# Mutations in an antibody Fv designed against carboxymuconolactone decarboxylase

Target, carboxymuconolactone decarboxylase: MGSLFDKDPELKRLYDKGLEVRKKVMGKEYVERSLSQATDFNRELQEMVTIFAWGLIWTREDIIPRKIKSLINIGILSALNRQNELKLHIKGAIRNGCTEEEIKEVLLQVGVYCGLPAAMESFRIAQEAIKELEDEEKSEKHKDN

Starting Fv, with heavy (HC) and light (LC) chains each numbered sequentially: VH: EVQLVQSGAEVKKPGASVKVSCKASGYDFTFYWLYWVRQAPGQGLEWIGEIMPDDGETNFNEKFKSRATLTVDTSTSTAYLELSSLRSEDTAVYYCARRWRFKYWGQGTLVTVSS VL: DIQMTQSPSSLSASVGDRVTITCKASQNIYLELAWFQQKPGKAPKGLIYSARSLHSGVPSRFSGSGSGTDFTLTISSLQPEDFATYYCQQSYSETWTFGQGTKVEIK

Backbone model:
């Protein structure tokens, strides 16, 4: 029901920019599904995520390209133990051209600076993300068939 | 089983355009970059460019940027390479391939440009 | 553009021989190198990604090594089906480039 645009219509420009880059990083299908599941309760939070994370920060590609932003975010999410978001961003990083070796190096550095248990958990999440991508290659079922 | 199946051979005259298709199956077509490579007879491989099927974002080898167009049709899981202003040196086998781990290639499409 | 130089351009070898093919990048590409096998009239086939990672289904006699600018593809015991042309490819820069190829022929 409520939207940030009802009170601050000028935020729409940042939202549209953010939505574009969010889809490029995380995948159009995932993002559209996430937005379609928005409720009156969480709609403004979903808009804030798209505006501030994606519209303000992820659009700043001239100095730090999207590939490197993905690696930075993997480090942050690993250190904060945000397992669900970490898995999504590992898949997004692969999609953006990060190598599995680059992701591994980030998580090793997390282990040194943030504690080995955090790195061990994050390695499990990374292995799950990669396995899920590999398993999709073995499946005959696809949503878009 | 991941498969990339390309359209058949083409014969074109100089100055014409060609459009090669690449139909994907066995994986999530919209998740991965798909790229195009060509190989002139008896020669090595040359990267043309790539496309993200989900949103149509492209990156090109500058050599081809003015003449190549990459598109997709997500409803049929098909990618397209269109090359315009053909010359005899564009005679080659054109391949599509999936980017992640560089494992899967289409069978190739021979394009012959002759007077 | 990053130039990829393969050595040798061709070689003759017998079944059972150890074959080594090198690929040199004109600048640091870290581990962003792949190796491909191509038989006449066929599409290239991926052998190795990330310089050292063997694709599933590729025989264990194939291995890759190196990082930075110097890379090696090794076939530990050449088999009849390994006579082909081998290419390296970098994916580090905005424009990807291939080595000129190494043709492995039966002696």
């Amino acid at each position: 029901m409520g939207s940030l645009f009802d009170k601050d219509p000028e935020l729409k420009r940042l939202y549209d920019k953010g939505l574009e880059v969010r889809k490029k990083v995380m995948g159009k299908e995932y993002v559209e599904r996430s937005l379609s599941q928005a409720t009156d309760f969480n709609r403004e939070l979903q808009e804030m995520v798209t505006i501030f994370a994606w519209g303000l920060i992820w659009t700043r590609e001239d100095i730090i390209p999207r590939k490197i932003k993905s690696l930075i975010n993997i480090g942050i999410l690993s250190a904060l133990n945000r397992q669900n978001e970490l898995k999504l961003h590992i898949k997004g990083a692969i999609r953006n051209g990060c190598t599995e070796e680059e992701i591994k190096e980030v998580l090793l550095q997390v282990g040194v600076y943030c504690g080995l248990p955090a790195a061990m958990e994050s390695f499990r999440i990374a292995q799950e993300a990669i396995k899920e991508l590999e398993d999709e290659e073995k499946s005959e079922k696809h949503k878009d068939n | 089983e991941v498969q990339l199946v390309q359209s058949g051979a083409e014969v074109k005259k100089p100055g014409a355009s060609v459009k090669v298709s690449c139909k994907a199956s066995g994986y999530d077509f919209t998740f991965y970059w798909l790229y195009w490579v060509r190989q002139a007879p008896g020669q090595g491989l040359e990267w043309i460019g790539e496309i993200m099927p989900d949103d149509g974002e492209t990156n090109f080898n500058e050599k081809f940027k003015s003449r190549a167009t990459l598109t997709v049709d997500t409803s049929t899981s098909t990618a397209y390479l269109e090359l315009s202003s053909l010359r005899s040196e564009d005679t080659a086998v054109y391949y599509c391939a999936r980017r992640w781990r560089f494992k899967y290639w289409g069978q190739g499409t021979l394009v012959t440009v002759s007077s | 553009d990053i130039q990829m130089t393969q050595s040798p351009s061709s070689l003759s070898a017998s079944v059972g021989d150890r074959v080594t093919i090198t690929c040199k990048a004109s600048q640091n590409i870290y581990l962003e190198l792949a190796w491909f096998q191509q038989k006449p009239g066929k599409a290239p086939k991926g052998l190795i990604y990330s310089a050292r990672s063997l694709h599933s289904g590729v025989p264990s006699r194939f291995s890759g090594s190196g990082s930075g600018t110097d890379f090696t593809l090794t076939i530990s015991s050449l088999q009849p089906e390994d006579f082909a042309t081998y290419y390296c490819q970098q994916s580090y820069s905005e424009t990807w480039t291939f080595g000129q190829g190494t043709k492995v022929e039966i002696k």

All structures and binding outcomes were computational predictions, not measurements.

## 1. HC Met52 and HC Glu57

This mutant had leucine in place of HC Met52, which rested against target Arg95, and lysine in place of HC Glu57, which touched target Lys24 and formed a salt bridge with target Arg66. Predicted affinity fell far below that of the starting design, which was kept. No reliable pose emerged to show new contacts. Lysine may have repelled the basic target residues, but the mutations' effects could not be separated.

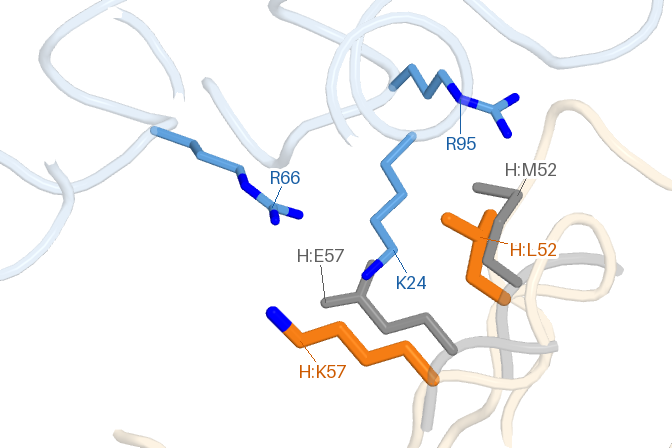
Leucine in place of HC Met52 and lysine in place of HC Glu57 (old side chains gray, new orange), with target Lys24, Arg66 and Arg95 (blue). Each close-up shows one of several predicted models, with close polar atoms joined by dashes; the text counts only contacts that most of the models share.

## 2. HC Met52 and HC Arg98

Tyrosine was put in place of HC Met52, beside target Arg95, and asparagine in place of HC Arg98, the salt-bridge partner of target Glu137. The predicted outcome was a large loss relative to the starting design. Again the complex could not be modelled with confidence. Crowding by the ring, loss of the charge pair, or both may have been responsible.

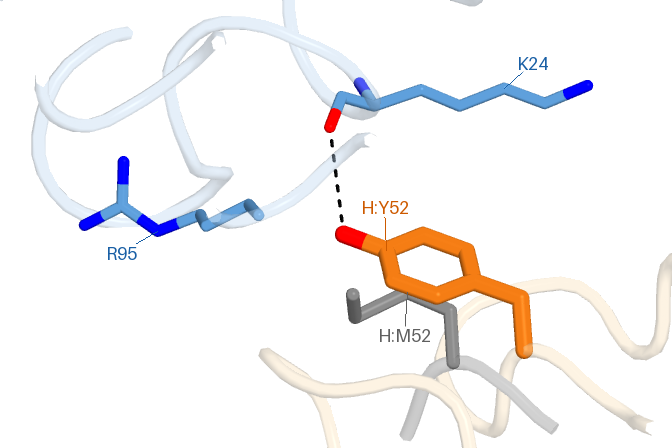
Tyrosine in place of HC Met52, with target Lys24 and Arg95.

## 3. LC Leu31 and LC Glu32

This mutant combined histidine in place of LC Leu31 with arginine in place of LC Glu32. The leucine had contacted target Glu101. The glutamate had paired with target Lys67 and touched target Thr99, but lay near the like-charged target Glu102. With both mutations present, the Fv was predicted to bind better, and it became the best design so far.

LC His31 hydrogen-bonded to target Thr99 and lay against target Glu101 and Glu102. LC Arg32, although close to target Lys67, formed a salt bridge with target Glu102 and a hydrogen bond to the backbone of target Gly97. LC Ser50 and Ser53 also gained hydrogen bonds to target Glu101. Donors and positive charge probably suited this acidic patch, though neither mutation could be credited alone.

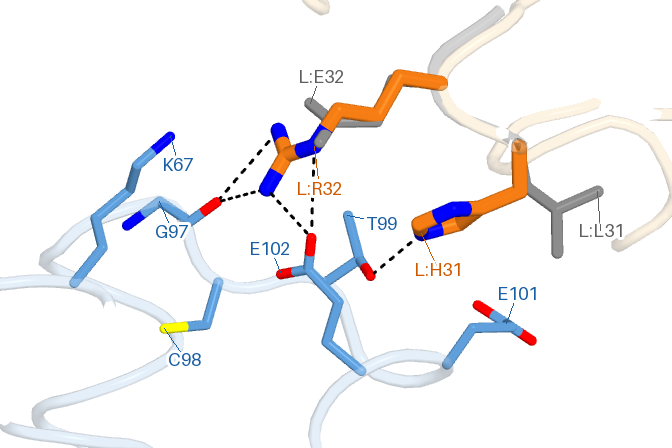
Histidine in place of LC Leu31 and arginine in place of LC Glu32, with target Lys67, Gly97, Thr99, Glu101 and Glu102.

## 4. LC Ser50

Asparagine was tried in place of LC Ser50, which hydrogen-bonded to target Glu101. Predicted binding stayed about level with the best design so far, and serine was retained. Asparagine touched target Thr99 and Glu101 without that bond, so the added contact may have offset its loss.

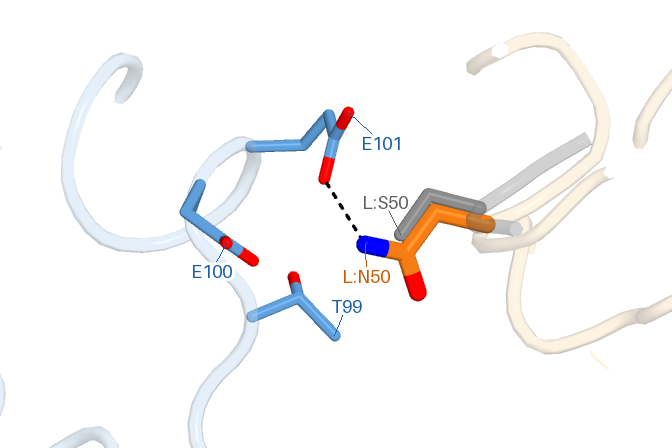
Asparagine in place of LC Ser50, with target Thr99, Glu100 and Glu101.

## 5. HC Asp28

This mutant carried arginine in place of HC Asp28, whose negative charge sat near target Glu29. The computed effect was to improve binding over the best design so far, and the mutation was carried forward. HC Arg28 lay against target Glu136 and formed a salt bridge with it, probably turning local repulsion into attraction.

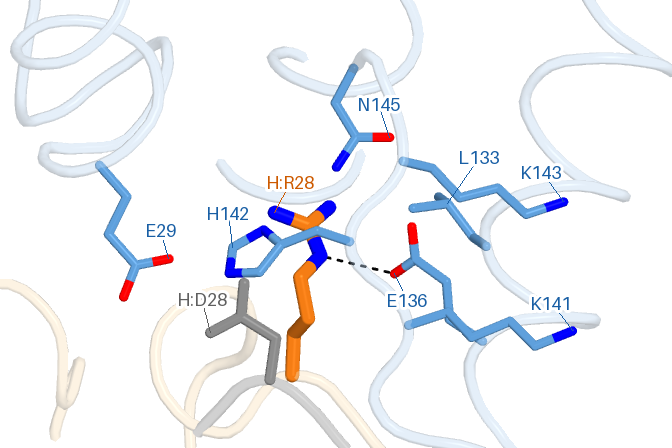
Arginine in place of HC Asp28, with target Glu29, Leu133 and Glu136.

## 6. HC Asp55

Binding was evaluated for histidine in place of HC Asp55, which formed a salt bridge with target Lys24. The mutation neither clearly helped nor hurt predicted binding, and the best design so far stood. Histidine rested against target Lys24, which lost its salt bridges to both this position and HC Glu57. The new packing may have compensated, or those charge pairs may have contributed little.

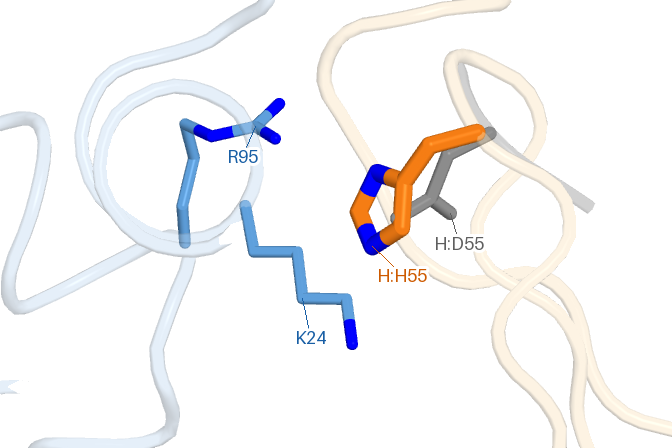
Histidine in place of HC Asp55, with target Lys24 and Arg95.

## 7. HC Arg101 and HC Tyr104

Lysine was put in place of HC Arg101, which paired with target Glu100 and Glu134, and tryptophan in place of HC Tyr104, which hydrogen-bonded to target Glu137. Predicted affinity was lower than for the best design so far, and both were discarded. Lysine preserved the salt bridges, but tryptophan only grazed target Glu137. Nearby, HC Trp100 gained contact with target Glu134 and lost its hydrogen bond to target Glu100. The missing hydrogen bonds could explain the decline, but neither mutation was tested alone.

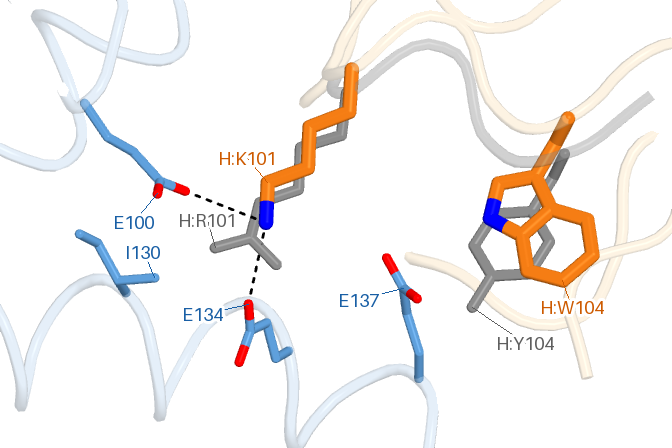
Lysine in place of HC Arg101 and tryptophan in place of HC Tyr104, with target Glu100, Glu134 and Glu137.

## 8. LC Ser50

This mutant had tyrosine in place of LC Ser50, a hydrogen-bond partner of target Glu101. The predicted outcome was little change from the best design so far, so serine stayed. Like asparagine, tyrosine gave up the bond while contacting target Thr99 and Glu101, suggesting that the site tolerated uncharged polar side chains of quite different sizes.

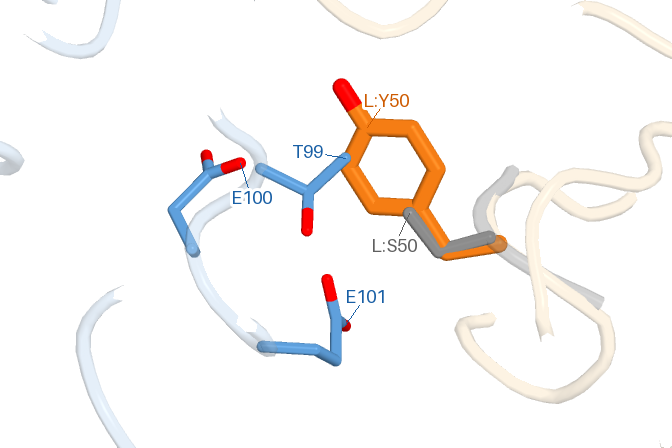
Tyrosine in place of LC Ser50, with target Thr99, Glu100 and Glu101.

## 9. HC Trp33

Glutamate was introduced in place of HC Trp33, which hydrogen-bonded to the backbone of target Arg95. With this mutation, the Fv was expected to bind worse than the best design so far, and it was set aside. Glutamate made no persistent target contact, and HC Asp55 lost its salt bridge to target Lys24. A carboxylate presumably could replace neither the indole's hydrogen-bond donor nor its bulk.

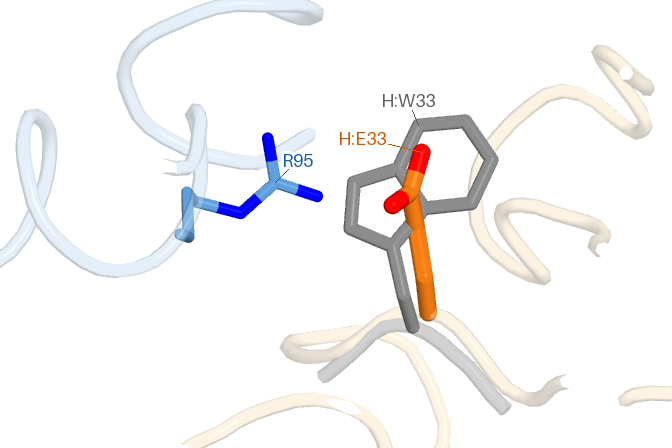
Glutamate in place of HC Trp33, with target Arg95.

## 10. HC Asp54

This mutant carried glutamate in place of HC Asp54, which formed a salt bridge with target Arg95 and lay against target Lys28, hydrogen-bonding to its backbone. Predicted binding deteriorated relative to the best design so far, and aspartate was kept. Glutamate retained these interactions and also touched target Gly27, so the contacts did not explain the loss. The longer side chain may have been strained or costlier to immobilize.

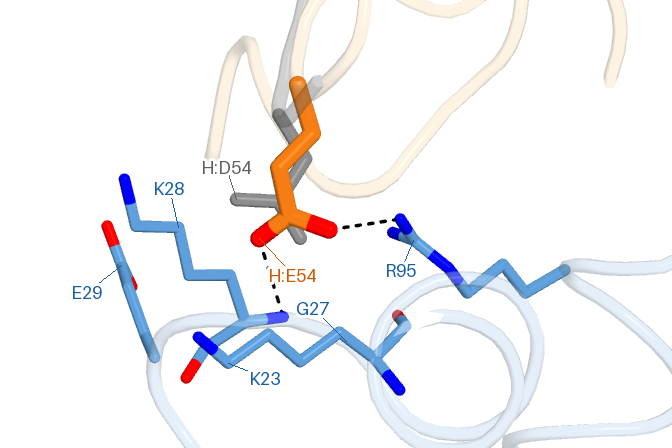
Glutamate in place of HC Asp54, with target Gly27, Lys28 and Arg95.

## 11. HC Asp55

Threonine was tried in place of HC Asp55, which paired with target Lys24. The modelled effect was to improve binding over the best design so far, and the mutation was carried forward. Threonine nestled against target Lys23 and Lys24, while HC Glu57 exchanged its salt bridge with target Lys24 for a packing contact. Histidine had removed the same charge without benefit, so the gain probably reflected the fit of the small, branched side chain.

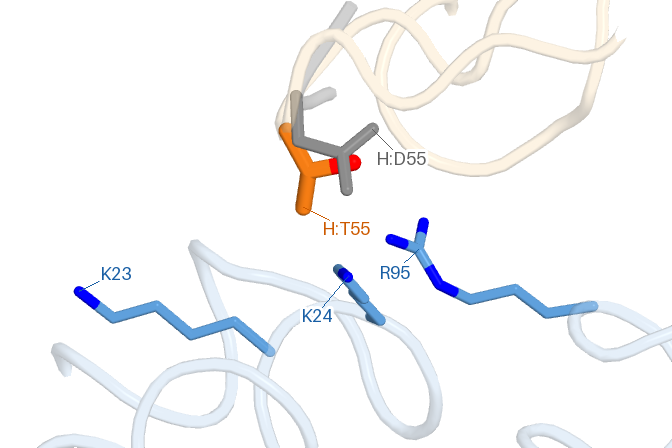
Threonine in place of HC Asp55, with target Lys23, Lys24 and Arg95.

## 12. HC Gly26

Binding was evaluated for aspartate in place of HC Gly26, which shared a main-chain hydrogen bond with target Lys138. The mutation made little predicted difference against the best design so far and was not adopted. Aspartate lost the bond and only brushed target Glu136, Glu137 and Glu140, suggesting that this loop contact contributed little.

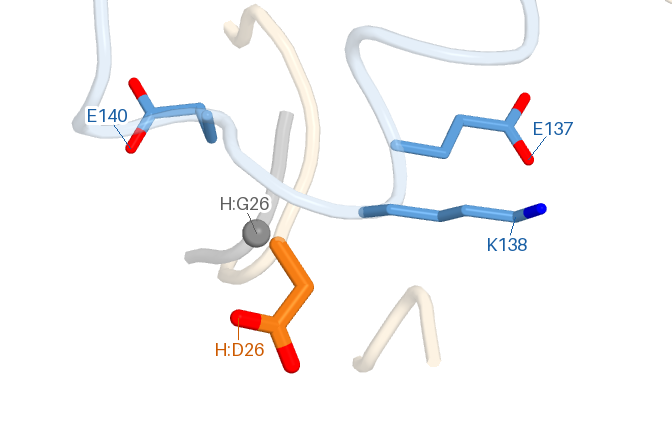
Aspartate in place of HC Gly26, with target Glu137, Lys138 and Glu140.

## 13. HC Met52

This mutant had aspartate in place of HC Met52, which lay against target Arg95. Predicted affinity dropped far below that of the best design so far, and methionine was retained. Aspartate formed a salt bridge with target Arg95, and HC Arg99 gained a hydrogen bond to that residue's backbone, so the new contacts did not account for the drop. Methionine's nonpolar packing may have been worth more, particularly if the carboxylate had to shed water near the acidic HC Asp54.

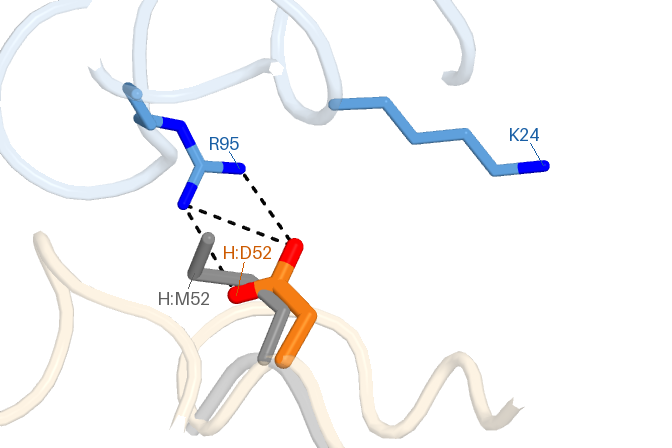
Aspartate in place of HC Met52, with target Lys24 and Arg95.

## 14. HC Met52 and LC His31

Glutamate was put in place of HC Met52, beside target Arg95, and serine in place of LC His31, which contacted target Thr99, Glu101 and Glu102. The computed outcome was a large loss against the best design so far, and neither was kept. Glutamate paired with target Arg95, as aspartate had. Serine scarcely reached target Glu101, and LC Ser50 and Ser53 lost their hydrogen bonds to it. Either mutation could have contributed, although every mutant lacking HC Met52 had fared far worse.

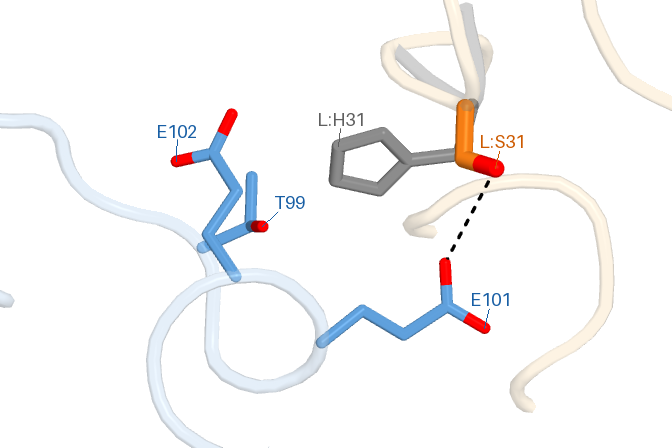
Serine in place of LC His31, with target Thr99, Glu101 and Glu102.

## Overall best design

The best design carried histidine in place of LC Leu31, arginine in place of both LC Glu32 and HC Asp28, and threonine in place of HC Asp55. It had a confidently modelled interface and was predicted to bind far better than the starting Fv.

Final sequence: VH: EVQLVQSGAEVKKPGASVKVSCKASGYRFTFYWLYWVRQAPGQGLEWIGEIMPDTGETNFNEKFKSRATLTVDTSTSTAYLELSSLRSEDTAVYYCARRWRFKYWGQGTLVTVSS VL: DIQMTQSPSSLSASVGDRVTITCKASQNIYHRLAWFQQKPGKAPKGLIYSARSLHSGVPSRFSGSGSGTDFTLTISSLQPEDFATYYCQQSYSETWTFGQGTKVEIK

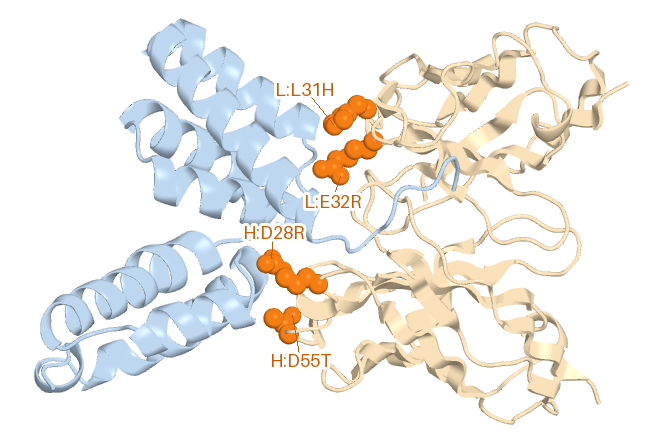
The final complex, with the target pale blue, the Fv pale orange and the mutated side chains as orange spheres.

## What the predictions favored

Around target Arg95, the predictions favored packing from HC Phe31 and Met52, an indole donor at HC Trp33 and a short acid at HC Asp54. Beside target Lys23 and Lys24, compact HC Thr55 was preferred. The target's acidic surfaces suited cations and donors: HC Arg28 at target Glu136, HC Arg98 and Tyr104 at target Glu137, HC Arg101 at target Glu100 and Glu134, and LC His31 with LC Arg32 around target Thr99 and Glu102. HC Trp100 covered the nonpolar target Ile94 and Leu133.

LC Ser50 and HC Gly26 tolerated the mutations tried. The predictions argued against lengthening HC Asp54, putting an acid in place of HC Trp33, combining HC Lys101 with HC Trp104 and, above all, replacing HC Met52, even for a new salt bridge.